The binder, a nanobody, covers a largely helical surface of an antibiotic biosynthesis monooxygenase from Bacillota, along with neighbouring strand and loop residues. All structures and binding outcomes here are computational predictions, and none comes from an assay.

Target (possibly one domain of the protein): MIRVVATFTLKPGHVQEAVEMVRELVELTRREAGCAAYDLAQSTKDEDVLVVLEAWESQAHLDAHSASAHFTAIVPRLAALCAVPPVVDTFTQLI

Starting nanobody: QVQLVESGGGLVQPGRSLRLSCAASGYILSMFAMAWYRQAPGKQRELVASIAPSGSADYADSVKGRFTISRDNGKNTVYLQMNSLKPEDTAVYYCNVPNSDYWGQGTQVTVSS

Here is the predicted structure of the unmutated complex.
């Protein structure tokens, strides 16, 4: 299981717009082969910080996701709302 | 605004090497798969190489063993190292985000004696 934390630090005032974009991304991504979890969450310390918490059955499934039409259509628009470049961290699940 | 800008093309003799660069702006390269395509005069664009965010690469049979795609996420740049160049490698080379309309302007590679 590959776990992913994708962090989006938004420019002030863009949370609602970002959530609307990510809603479609989440719906389509959850239908992909190998997607075990794909959830949007907001930081309790900073309302402008959103994370996408992901679980993928393999690296190959995650690689296919990054080339998907919905990812390539939506993620650049979401990144344009960010104050800093998004950060993506990947992990091999141990427990 | 997503922009992709290729560079590093030129005229070289057969058997020599070139390294192409694709610089991205308004776009976080580390999150996406990237690809190089080429188009020779009068031909369709063809996939040359692709690279996943993981660094996993795939190649067209005609370039396998000679070309290497790589990425430097810190510089927001993708490279195509082209070794043992042949006249049939002559084309305009484009970088692209797979399954999108994001293309660079292209850089010309000419291999002739």
């Amino acid at each position: 299981m590959i776990r992913v934390v994708a962090t989006f630090t938004l420019k002030p005032g863009h949370v609602q717009e970002a959530v609307e974009m990510v809603r479609e991304l989440v719906e389509l991504t959850r239908r992909e082969a190998g997607c075990a979890a794909y959830d949007l969450a907001q930081s309790t310390k900073d309302e402008d910080v959103l994370v996408v918490l992901e679980a993928w059955e393999s690296q190959a499934h995650l690689d296919a996701h990054s080339a998907s039409a919905h990812f390539t259509a939506i993620v650049p628009r979401l990144a344009a709302l960010c104050a800093v470049p998004p950060v993506v961290d990947t992990f091999t699940q141990l427990i | 605004q997503v922009q992709l800008v290729e560079s590093g093309g030129g005229l070289v003799q057969p058997g020599r090497s070139l390294r192409l660069s694709c610089a991205a702006s308004g776009y976080i390269l580390s999150m996406f798969a990237m690809a190089w395509y080429r188009q020779a005069p009068g031909k369709q664009r063809e996939l040359v190489a692709s690279i996943a965010p993981s660094g996993s690469a795939d190649y067209a049979d005609s370039v396998k063993g000679r070309f290497t795609i790589s990425r430097d996420n810190g510089k927001n740049t993708v490279y195509l190292q082209m070794n043992s160049l042949k006249p049939e490698d002559t084309a305009v080379y484009y970088c692209n985000v797979p399954n999108s309309d994001y293309w660079g302007q292209g850089t010309q590679v000419t291999v002739s004696s």

Numbering is sequential along each chain, not by an antibody scheme. Each design mutates the incumbent, the best design so far, and is compared with it. The first incumbent is the starting nanobody, which has no reliably predicted placement on the target.

## Design 1

Is S100Y, in CDR3, expected to be affinity-enhancing or affinity-reducing?

Result: Expected to be reducing. Neither the small serine nor the bulky tyrosine gives a dependable binding pose, so contacts cannot explain the drop. The incumbent stays.

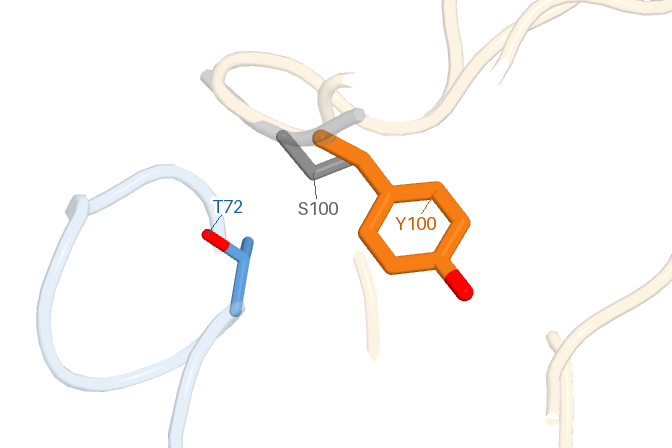
S100Y near target T72, with the old side chain in gray, the new one in orange and target residues in blue. Only one of the repeated predictions is pictured each time, with dashes for its possible hydrogen bonds; the text goes by what most predictions agree on, which may be fewer bonds.

## Design 2

What would you expect P98Y, in CDR3, to do to binding strength, if anything?

Result: Probably nothing. The tyrosine lies against target A67, whereas the proline version has no settled placement. That contact brings no clear gain, and the mutation is dropped.

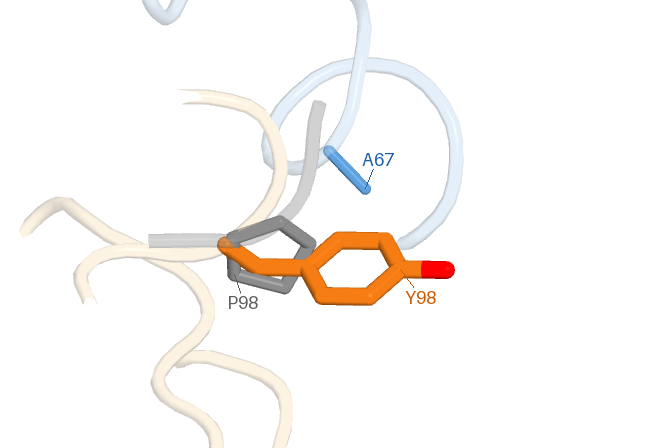
P98Y beside target A67.

## Design 3

What is the expected binding outcome of A52Y, in CDR2?

Result: Probably greatly improved binding. The nanobody now takes a defined pose, with its Y52 against target D63. The broad ring plausibly supplies a supporting surface that alanine's methyl group cannot. This design becomes the incumbent.

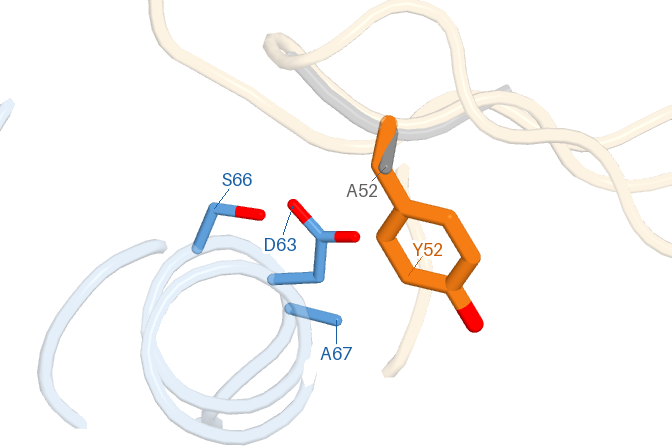
A52Y with target D63, S66 and A67.

## Design 4

Is the Y52F variant predicted to be the better binder here?

Result: No, predicted comparable. Phenylalanine rests against target D63 just as tyrosine does. It lacks only the hydroxyl, which suggests that the ring does the useful work, even beside an acidic residue. The incumbent keeps Y52.

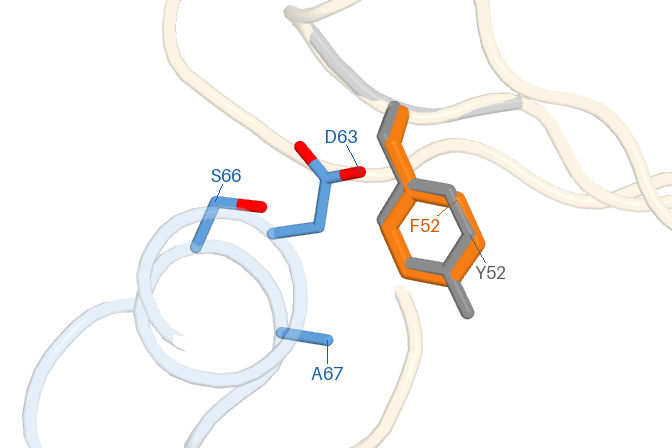
Y52F with target D63, S66 and A67.

## Design 5

Does I28V/Y52A, in CDR1 and CDR2, weaken the interaction between binder and target?

Result: Yes, it is predicted to weaken it severely. In the incumbent, I28 only grazes target A79 and P86, while Y52 meets D63. With both shortened, the pose becomes uncertain. Losing the ring is the likelier cause, given design 3, but I28V is not tested alone. Neither mutation is kept.

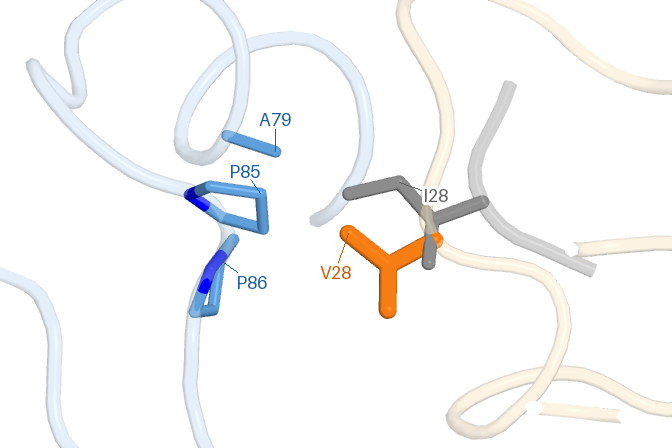
I28V with target A79, P85 and P86.

## Design 6

Is A33Y, in CDR1, expected to raise or lower affinity?

Result: Expected to lower it. The binder's A33 touches target A67 and forms a backbone-to-backbone hydrogen bond with target S66. Tyrosine keeps the A67 contact but loses that bond, and binder N99 loses its contact with target A69 and its backbone hydrogen bond to T72. The ring probably crowds a spot where the backbones need to approach closely. A33 stays.

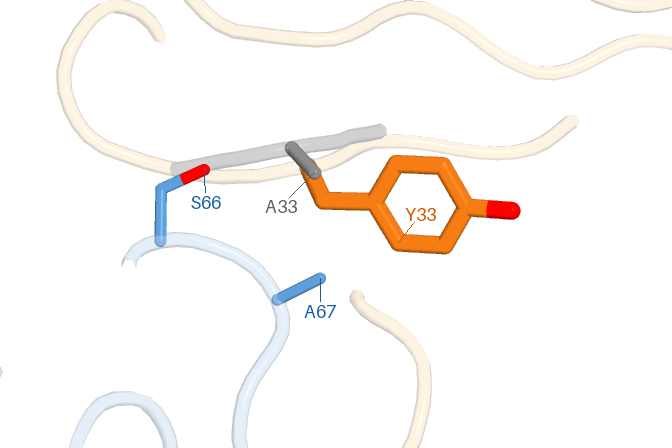
A33Y with target S66 and A67.

## Design 7

What, if anything, would you expect S30R, in CDR1, to do to the strength of binding?

Result: Probably strengthen it. Neither serine nor arginine holds a persistent contact with the target, so direct contacts do not explain the gain. The binder's Y27 does newly reach target P86, hinting at an indirect adjustment of the loop. S30R joins A52Y in the incumbent.

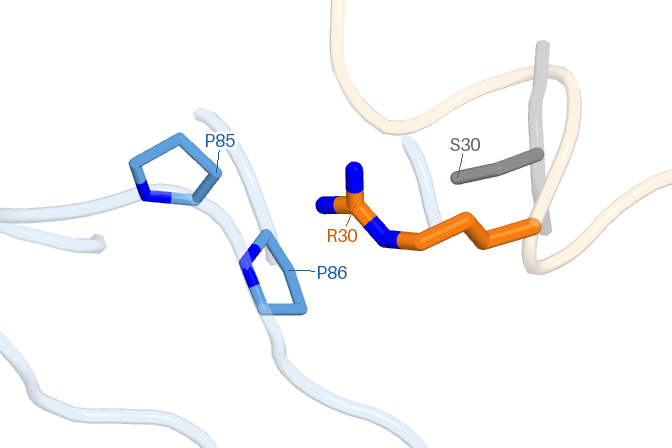
S30R with target P85 and P86.

## Design 8

What is the expected binding outcome of Y52A on its own?

Result: Probably much diminished binding. Alanine still touches target D63, but the backbone hydrogen bond between binder A33 and target S66 disappears. The ring therefore seems to help seat the neighbouring loop, beyond making a contact of its own. Y52 is retained.

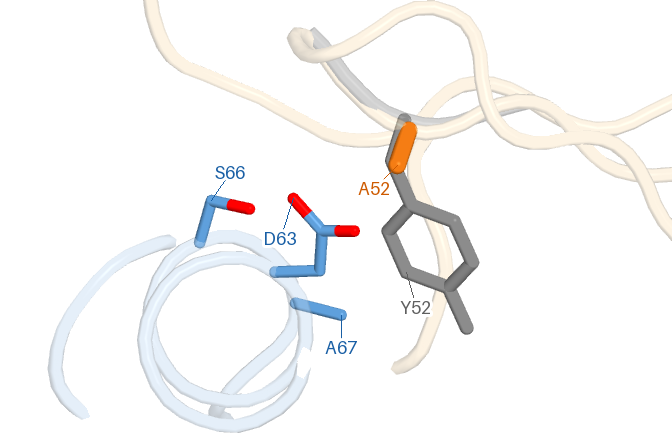
Y52A with target D63, S66 and A67.

## Design 9

Is the N99L variant, altered in CDR3, predicted to be the better binder?

Result: No, predicted far worse. The binder's N99 hydrogen-bonds to the backbone of target A67, lies against A69 and uses its own backbone to bond with T72. With leucine, no trustworthy pose remains. Leucine is similar in size but has no amide, so the polar side chain probably matters. The incumbent stands.

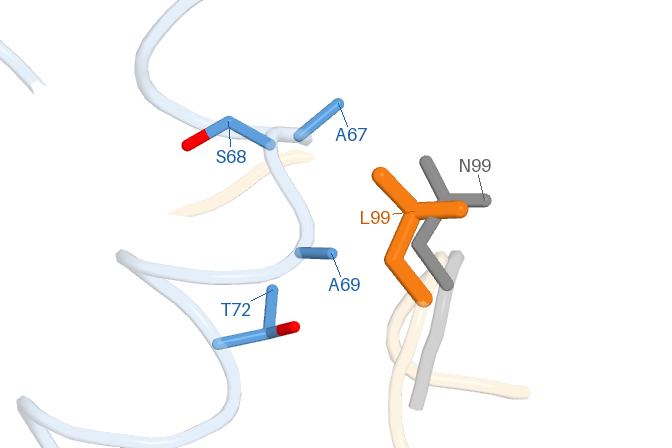
N99L laid onto the incumbent's pose, with target A67, S68, A69 and T72.

## Design 10

Does P98E weaken the interaction?

Result: Yes, the modelled interaction is much weaker. Proline and glutamate both merely brush target A67 and T72. Elsewhere, binder M31 gains contact with target F8, but binder V2 parts from target P76 and binder N99 from target A69. Replacing the rigid proline with a flexible, charged residue may disturb how CDR3 sits. P98 stays.

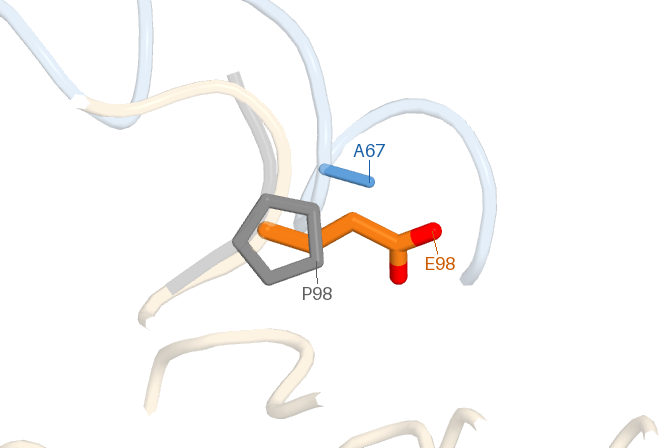
P98E beside target A67.

## Design 11

Is P53N, in CDR2, expected to enhance or reduce affinity?

Result: Expected to reduce it sharply. Proline sits against target S66, whereas asparagine only skims D63 and S66. Binder A33 loses both its hydrogen bond to S66 and its contact with A67, and binder N99 loses target A69. The compact proline ring plausibly braces an arrangement shared by all three loops. The mutation is dropped.

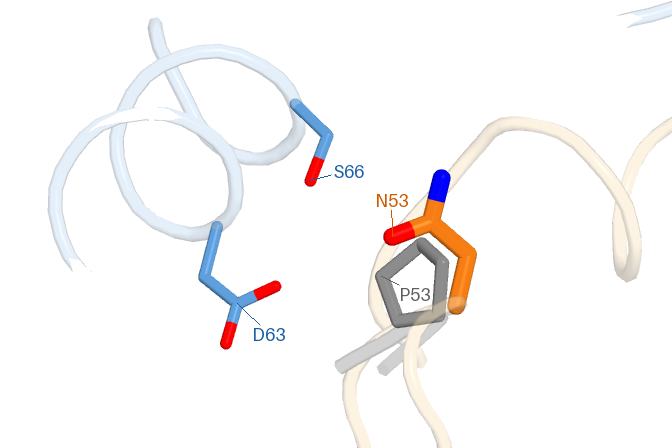
P53N with target D63 and S66.

## Design 12

What would you expect F32K/Y102E, in CDR1 and CDR3, to do to binding strength?

Result: Probably weaken it greatly. The incumbent's F32 nestles among target F71, T72, V75 and P76, and its Y102 also meets P76. With both rings replaced by charged side chains, the nanobody has no dependable placement. Charge likely suits this mostly nonpolar patch poorly, though the design cannot separate the two effects. Neither mutation is kept.

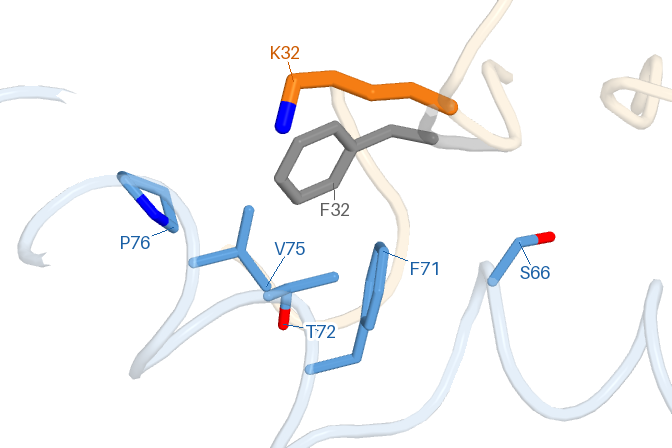
F32K laid onto the incumbent's pose, with target S66, F71, T72, V75 and P76.

## Design 13

What is the expected binding outcome of V97L/S100Y, both in CDR3?

Result: Probably improved binding. Leucine keeps valine's contact with target T72, and tyrosine presses against T72 where serine makes only a glancing touch. Binder P98 now rests on target A67 and takes over from N99 the backbone hydrogen bond to T72. Binder M31 gains target F8, while binder Y102 leaves target P76.

The larger side chains may enclose T72 more fully, but neither can be credited alone. S100Y is unfavorable in design 1, so its effect may depend on L97 or on an established pose. Both mutations enter the incumbent.

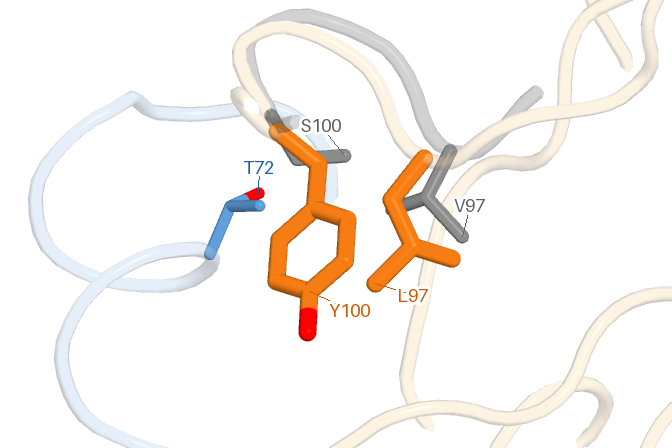
V97L/S100Y with target T72.

## Design 14

Is the variant with F32K alone predicted to be the better binder?

Result: No, predicted far worse. The phenylalanine's contacts with target F71, T72, V75 and P76 give way to an unresolved pose. This mutation thus suffices for a large predicted loss, probably because lysine removes the aromatic surface and brings a charge into a hydrophobic patch. F32 stays.

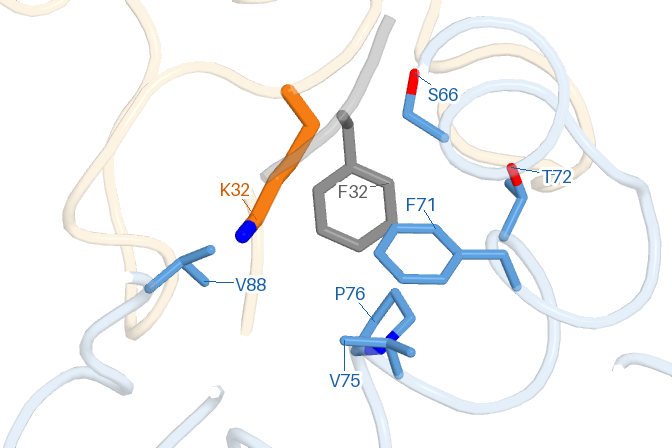
F32K laid onto the incumbent's pose, with target S66, F71, T72, V75, P76 and V88.

## Design 15

Does N99R/Y100F weaken the interaction?

Result: Yes, it is predicted to weaken it greatly. In the incumbent, N99 bonds to the backbone of target A67 and touches A69, while Y100 covers T72. The variant cannot be placed reliably. Given design 9, losing asparagine is the likelier cause: arginine can donate hydrogen bonds but may be too long here. Y100F is not tested separately, and neither mutation is kept.

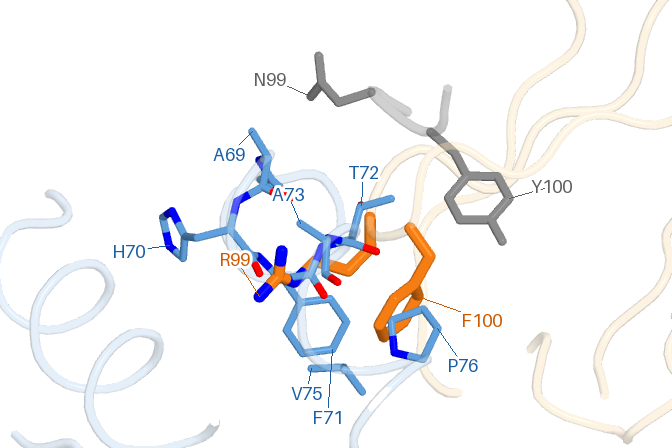
N99R/Y100F laid onto the incumbent's pose, with target residues including A69, F71 and T72.

## Design 16

Is P98I expected to be affinity-enhancing or affinity-reducing?

Result: Expected to be strongly reducing. Isoleucine preserves both the contact with target A67 and the backbone hydrogen bond to T72, so the contacts leave the loss unexplained. Proline may help shape the loop once a pose is established, which would fit both the glutamate result and the neutral P98Y in the unsettled starting nanobody. P98 is retained.

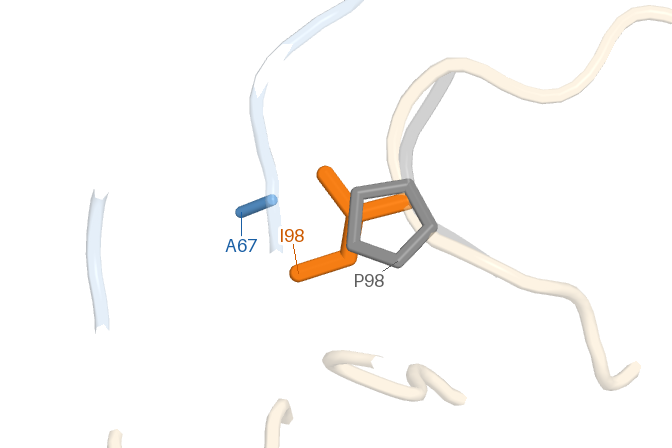
P98I beside target A67.

## The overall best

Design 13 is the best overall, carrying S30R/A52Y/V97L/S100Y. It has a confidently modelled interface and is predicted to bind far better than the starting nanobody.

Final sequence: QVQLVESGGGLVQPGRSLRLSCAASGYILRMFAMAWYRQAPGKQRELVASIYPSGSADYADSVKGRFTISRDNGKNTVYLQMNSLKPEDTAVYYCNLPNYDYWGQGTQVTVSS

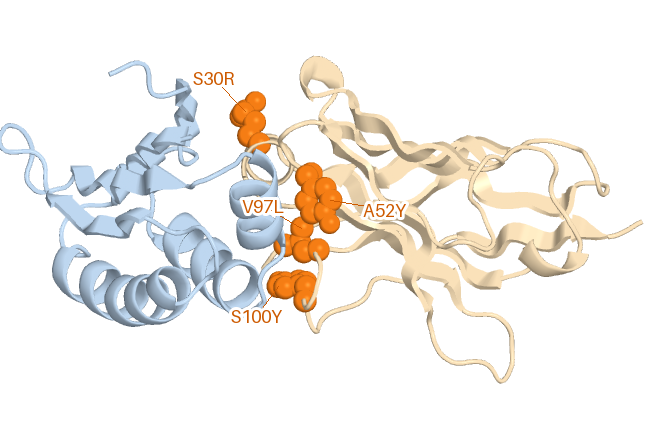
The whole final complex, with the target in pale blue, the binder in pale orange and side chains that differ from the start as orange spheres.

## What this target wants

The predictions favor an aromatic ring at binder position 52, tyrosine or phenylalanine, against target D63, and phenylalanine at position 32 in the patch formed by target F71, T72, V75 and P76. The binder's M31 extends this nonpolar coverage toward target F8, P86 and V88, although it is never varied.

Around target S66, A67 and A69, the predictions favor a close fit from compact binder residues: alanine at 33 for the backbone hydrogen bond, prolines at 53 and 98, and asparagine at 99 to bond with the target backbone. Binder L97 and Y100 are favored as a pair over target T72, and binder R30 appears to help indirectly.

The predictions argue against shrinking binder position 52 to alanine, putting a bulky ring at 33 or lysine at 32, and replacing N99 or either of those prolines once the pose is established.